Scientist: The target is the adaptor protein ClpS core domain-containing protein from a Flavobacteriales bacterium.

Target sequence: MEYTPEFSSHKNKTNIKTKSLILLNDNFNDFDYVIDCLVLVCNLTPLQSEQLAYITHYKGKSIIKSGSFLDMINLKKDLTIYGLKLEIQ

Starting binder: ELTFAERILAQMSPEDAEKFTKKLKKIVKLLVEAKSEVENGEFDSVEDKLKEAKKLIKELVKDLDDEDKEIVESRAESLIEMIEKLLEEKQ

Colleague: All the structures and binding outcomes here are computed, not measured.

Scientist: Would changing the binder's glutamate 1 to tryptophan give me a better binder?

Colleague: No, a worse one is predicted. Glu1, at the chain's tip, only grazes target Lys85, and tryptophan finds no lasting partner. Binder Ala5 also loses its backbone hydrogen bond to target Thr80, so the bulky ring may unsettle this end.

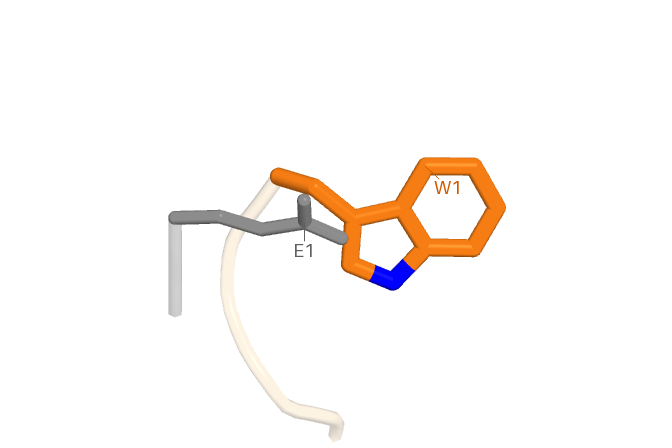
Glutamate 1 to tryptophan, with the old binder overlaid on the new pose; close-ups show old side chains gray, new ones orange and target residues blue, though none is near enough here. These views use one predicted model apiece and draw its polar contacts as dashes; the description keeps to bonds found in a majority of the models.

Scientist: What does leucine 31 to methionine do to binding?

Colleague: It strengthens predicted binding, and this becomes the working design. Both side chains rest against target Leu40 from the binder's second helix, but binder Leu79 now also reaches target Tyr82. Flexible, unbranched methionine may let this hydrophobic cluster settle more snugly.

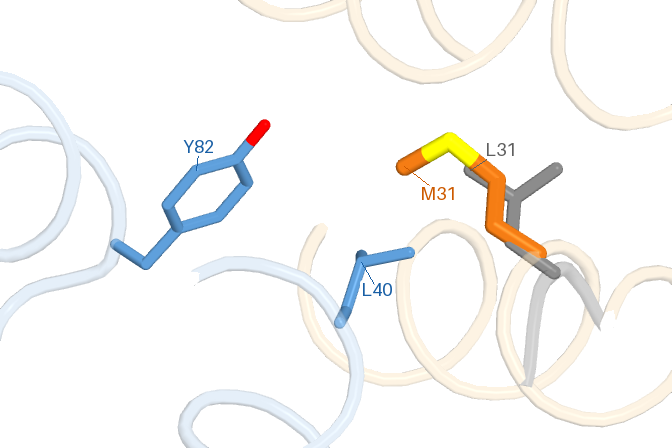
Leucine 31 to methionine, with target Leu40 and Tyr82.

Scientist: Does lysine 29 to arginine bring about stronger binding than the working design's?

Colleague: Yes, stronger binding is predicted, so arginine stays. On the same helix, Lys29 hardly meets target Asp36, whereas arginine forms a salt bridge with it. The charge is unchanged, so the longer reach and broad guanidinium group probably make the difference.

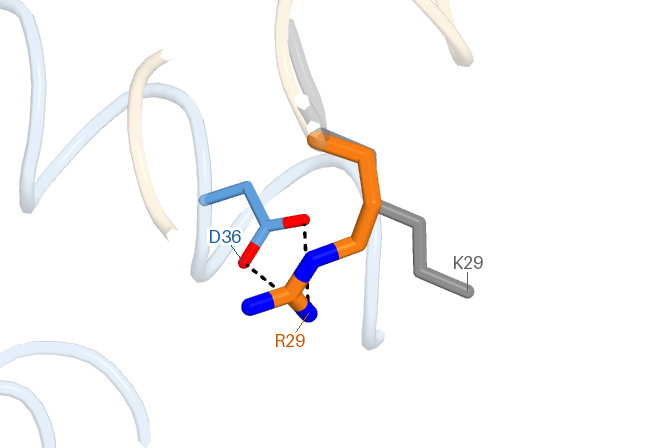
Lysine 29 to arginine, with target Asp36.

Scientist: Tell me if phenylalanine 4 to tyrosine compromises binding.

Colleague: No, predicted binding is intact, but about level, so phenylalanine stays. Phe4, in the binder's first helix, lies against target Ile81. Tyrosine keeps that contact and adds target Thr80, with no evident benefit.

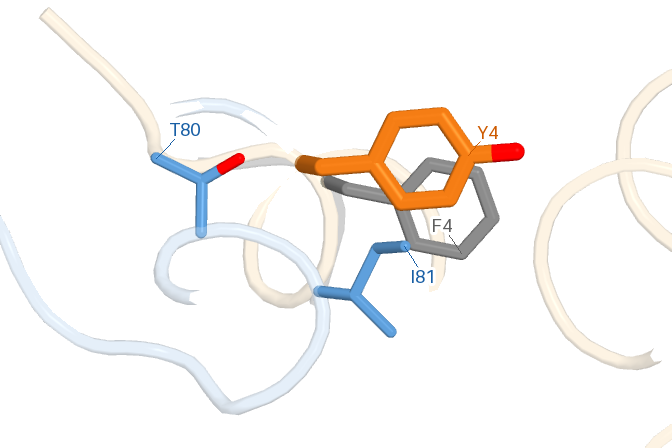
Phenylalanine 4 to tyrosine, with target Thr80 and Ile81.

Scientist: Does returning methionine 31 to leucine strengthen the binder's hold?

Colleague: No, modelled binding gets weaker, and we keep methionine. Either residue touches target Leu40, so that contact doesn't explain the difference, but the preference for methionine persists with binder Arg29 present.

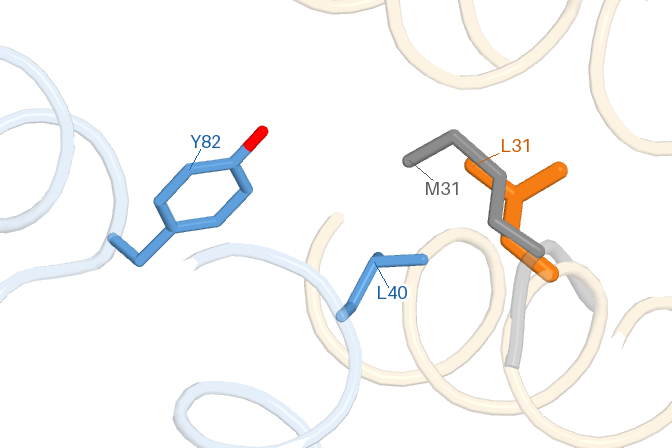
Methionine 31 to leucine, with target Leu40 and Tyr82.

Scientist: Would ordering phenylalanine 4 to tryptophan get me a better binder?

Colleague: No, it's predicted to be worse, so we drop it. Tryptophan meets target Ile81 just as phenylalanine does. The contacts offer no explanation, though the larger ring system may fit awkwardly.

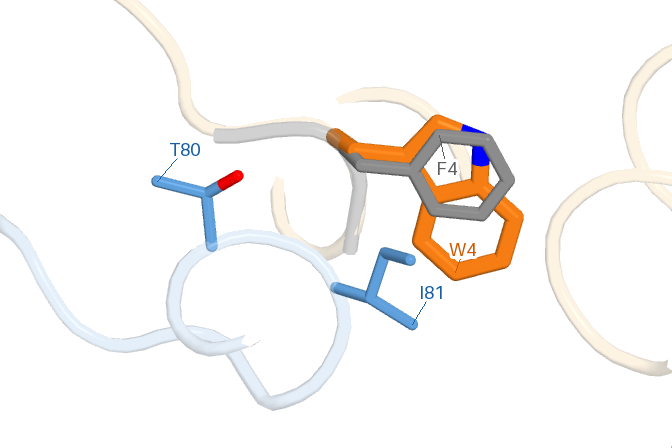
Phenylalanine 4 to tryptophan, with target Thr80 and Ile81.

Scientist: What does leucine 79 to tyrosine do?

Colleague: Nothing notable; computed binding holds steady, and leucine remains. From the binder's fourth helix, Leu79 touches target Leu40 and Tyr82. Tyrosine keeps Leu40, gives up Tyr82, and reaches target Val41 and Asp78, hydrogen bonding to the latter. The gains and loss seem to cancel.

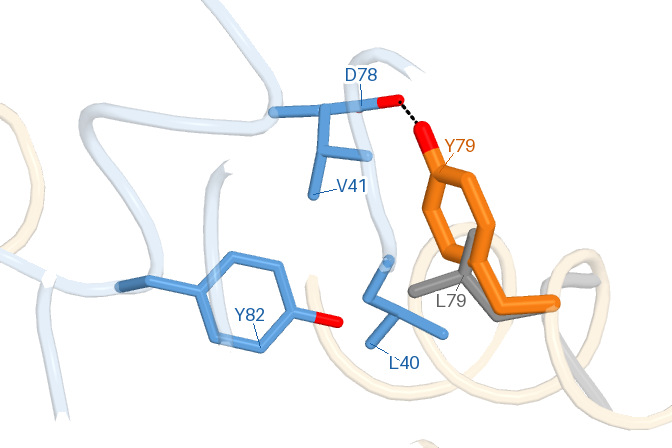
Leucine 79 to tyrosine, with target Leu40, Val41, Asp78 and Tyr82.

Scientist: Does lysine 35 to glutamate bring about stronger binding?

Colleague: No, predicted binding weakens sharply. Lys35, in the binder's second helix, hydrogen bonds to target Asn43. With glutamate, no reliable bound arrangement emerges, so its contacts can't be read. Trading a positive hydrogen bond donor for a shorter, negative acceptor plausibly suits this spot poorly.

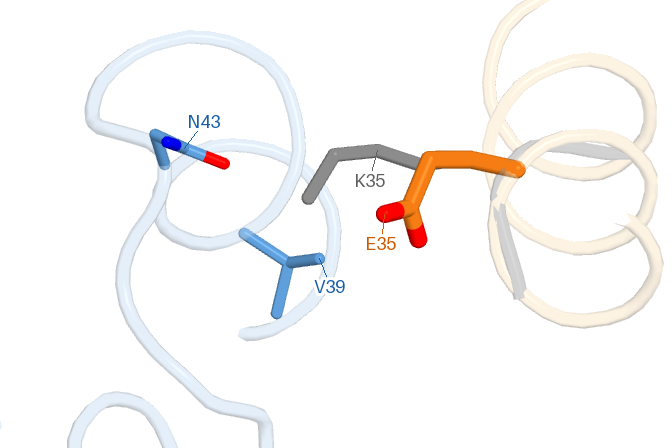
Lysine 35 to glutamate, overlaid on the earlier design's pose, with target Val39 and Asn43.

Scientist: Tell me if lysine 35 to tyrosine compromises binding.

Colleague: Yes, severely, in the prediction. Yet tyrosine still hydrogen bonds to target Asn43, and binder Val28 gains contact with target Cys37. That hydrogen bond alone apparently isn't enough; lysine's charge or slender flexibility may matter.

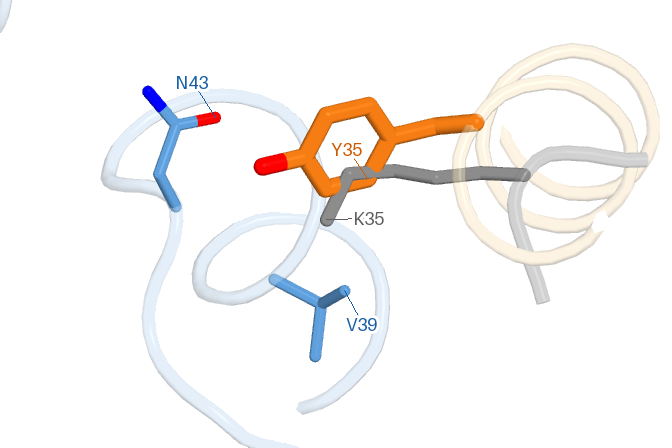
Lysine 35 to tyrosine, with target Val39 and Asn43.

Scientist: Does valine 32 to glycine strengthen the hold on the target?

Colleague: No, modelled binding gets much weaker. Val32 sits against target Asp36, while glycine only skims target Val39 and Leu40. Binder Val28 and Arg29 gain packing against target Cys37 and Asp36, respectively, but binder Ala5 loses its backbone bond to target Thr80. Glycine probably leaves a gap and loosens the second helix.

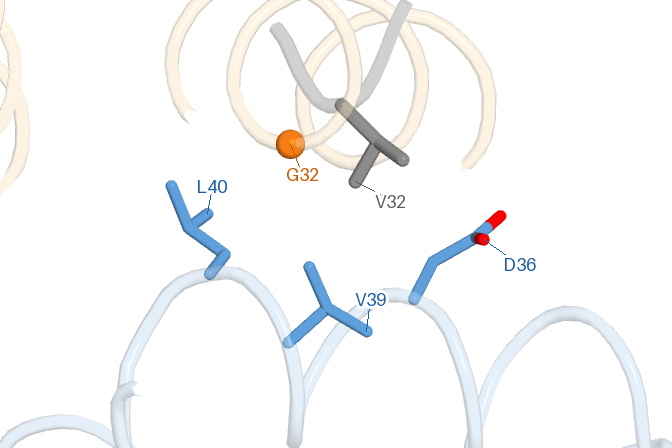
Valine 32 to glycine, with target Asp36, Val39 and Leu40.

Scientist: Would valine 72 to isoleucine give me a better binder?

Colleague: No, an equivalent one is expected, so valine stays. Both only brush target Ile81 from the binder's fourth helix, and the extra carbon seems to find nothing useful to fill.

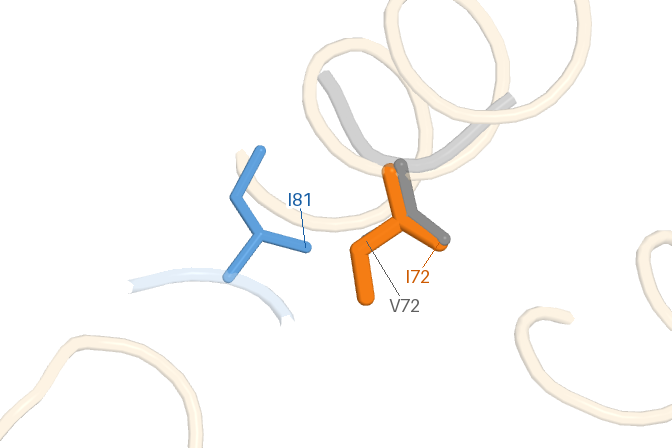
Valine 72 to isoleucine, with target Ile81.

Scientist: What does arginine 75 to tyrosine do to binding?

Colleague: It greatly weakens predicted binding. Arg75, also in the fourth helix, forms a salt bridge with target Asp78 while leaning on target Ile81. Tyrosine touches both but is uncharged, which points to the lost salt bridge as the cost.

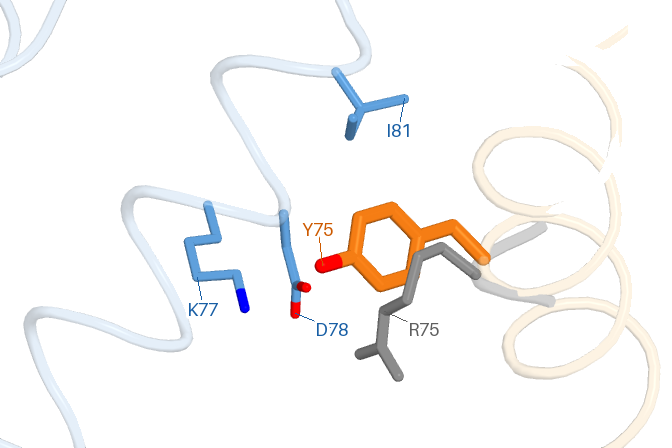
Arginine 75 to tyrosine, with target Lys77, Asp78 and Ile81.

Scientist: Does arginine 29 to leucine bring about stronger binding?

Colleague: No, computed binding falls steeply. The salt bridge to target Asp36 disappears, and leucine scarcely reaches that residue. Binder Arg75 gains packing against target Asp78 without making up for it. As with the lysine comparison, a well-placed positive charge seems to be what counts.

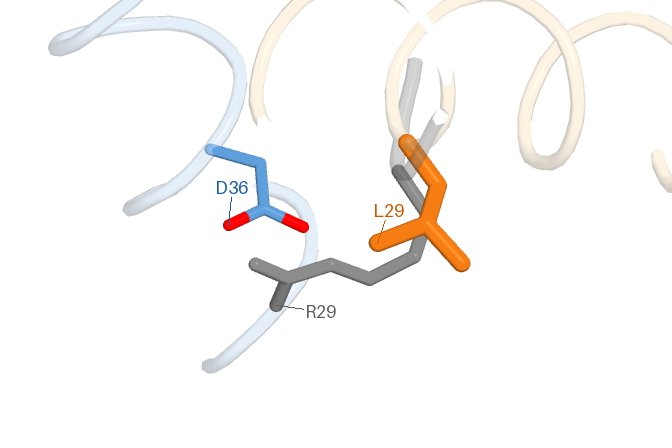
Arginine 29 to leucine, with target Asp36.

Scientist: Tell me if phenylalanine 4 to leucine compromises binding.

Colleague: Yes, it's predicted to. Leucine only grazes target Thr80 and Ile81. Binder Thr3 also loses target Lys85, and binder Ala5 its backbone bond to Thr80. Taken with tyrosine and tryptophan, this suggests that a single aromatic ring best seats this end of the binder.

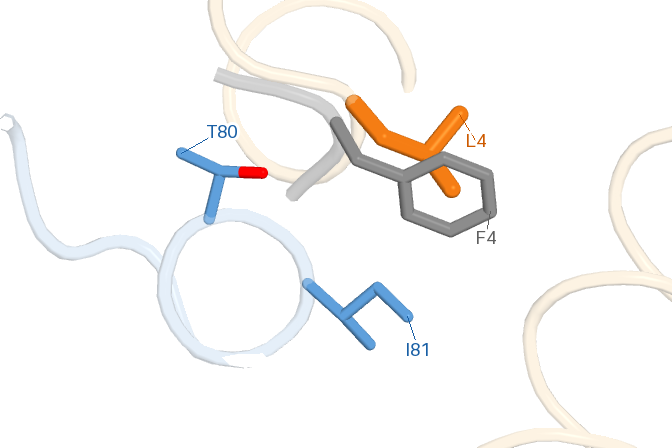
Phenylalanine 4 to leucine, with target Thr80 and Ile81.

Scientist: Does lysine 35 to threonine strengthen the binder's hold?

Colleague: No, modelled binding gets far weaker. Threonine, probably too short to reach target Asn43, makes no stable target contact, although binder Val28 picks up target Cys37. Lysine stays, and its length, flexibility and charge may all contribute.

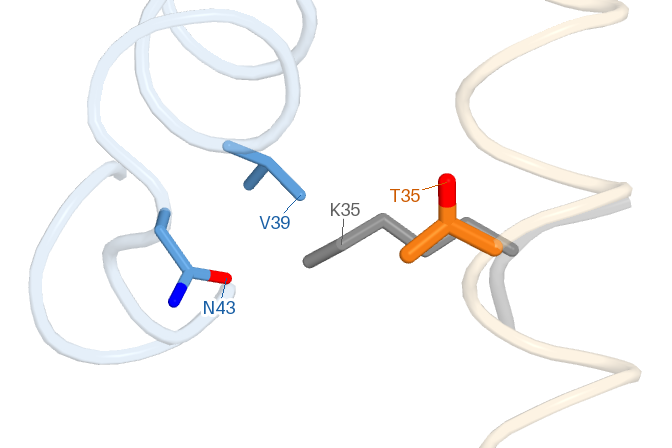
Lysine 35 to threonine, with target Val39 and Asn43.

Scientist: Would ordering alanine 5 to leucine give me a better binder?

Colleague: Yes, a better one is predicted, and it becomes the working design. Ala5, in the first helix, contributes a backbone hydrogen bond to target Thr80. Leucine preserves it and adds packing against target Tyr82 and Gly83, while binder Leu79 gains target Val41. The larger side chain likely covers surface that alanine leaves open.

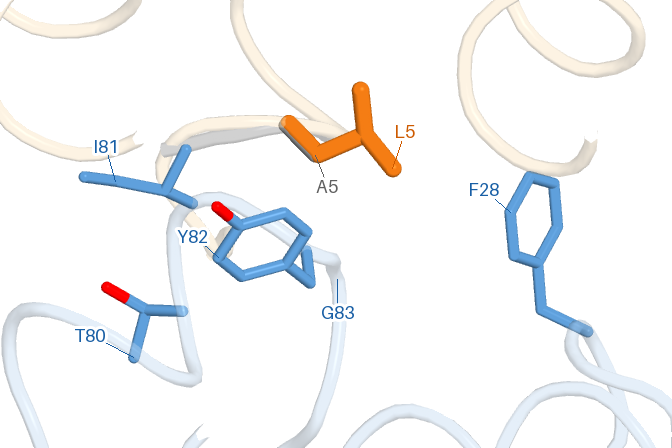
Alanine 5 to leucine, with target Phe28, Thr80, Ile81, Tyr82 and Gly83.

Scientist: What does valine 32 to alanine do to binding?

Colleague: It weakens predicted binding, so valine stays. Alanine still touches target Asp36 and adds Val39, while binder Val28 and Arg29 gain the same packing as with glycine. However, binder Thr3 loses target Thr80, binder Leu5 loses its backbone bond there, and binder Leu79 loses target Val41. Valine's bulk may hold the binder at an angle that preserves those distant contacts.

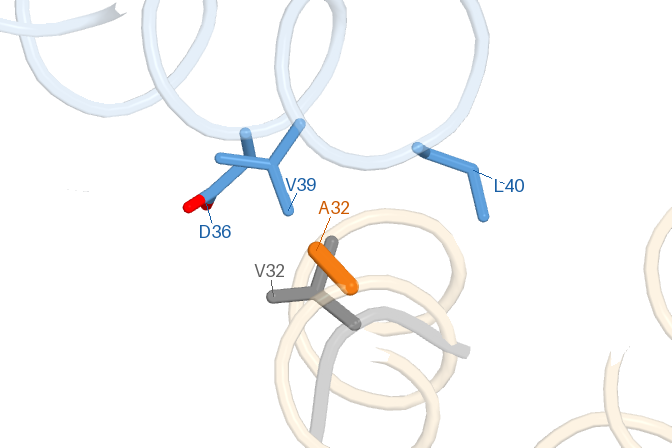
Valine 32 to alanine, with target Asp36, Val39 and Leu40.

Scientist: Which design comes out best overall?

Colleague: The one combining leucine 31 to methionine, lysine 29 to arginine and alanine 5 to leucine. It is predicted to bind far better than the start, with a confidently modelled interface.

Final binder: ELTFLERILAQMSPEDAEKFTKKLKKIVRLMVEAKSEVENGEFDSVEDKLKEAKKLIKELVKDLDDEDKEIVESRAESLIEMIEKLLEEKQ

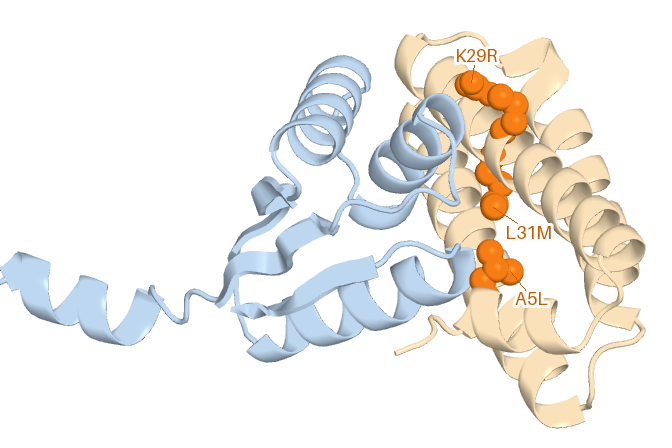
The final complex, with the target pale blue, the binder pale orange and side chains that differ from the start as orange spheres.

Scientist: So what does this target want from a binder?

Colleague: The predictions favor hydrophobic packing supported by well-placed positive charges. On the binder, that means methionine at 31 against target Leu40, valine at 32 against target Asp36, and leucine or tyrosine at 79. Near target Thr80 through Gly83, they favor phenylalanine or tyrosine at 4 and leucine at 5, with the backbone hydrogen bond intact. Arginines at 29 and 75 pair with target Asp36 and Asp78, and lysine at 35 reaches target Asn43.

Binder Glu6 and Lys25 form salt bridges with target Lys85 and Asp30, and binder Leu24, Val28 and Ile71 add packing around target Tyr33, Ile81 and Tyr82, though no step tests these positions.

The predictions argue against replacing the positive residues at 29, 35 or 75 with neutral or acidic ones, shrinking 32, putting tryptophan at 1 or 4, or using leucine at 4. Extra contacts alone don't guarantee a predicted gain.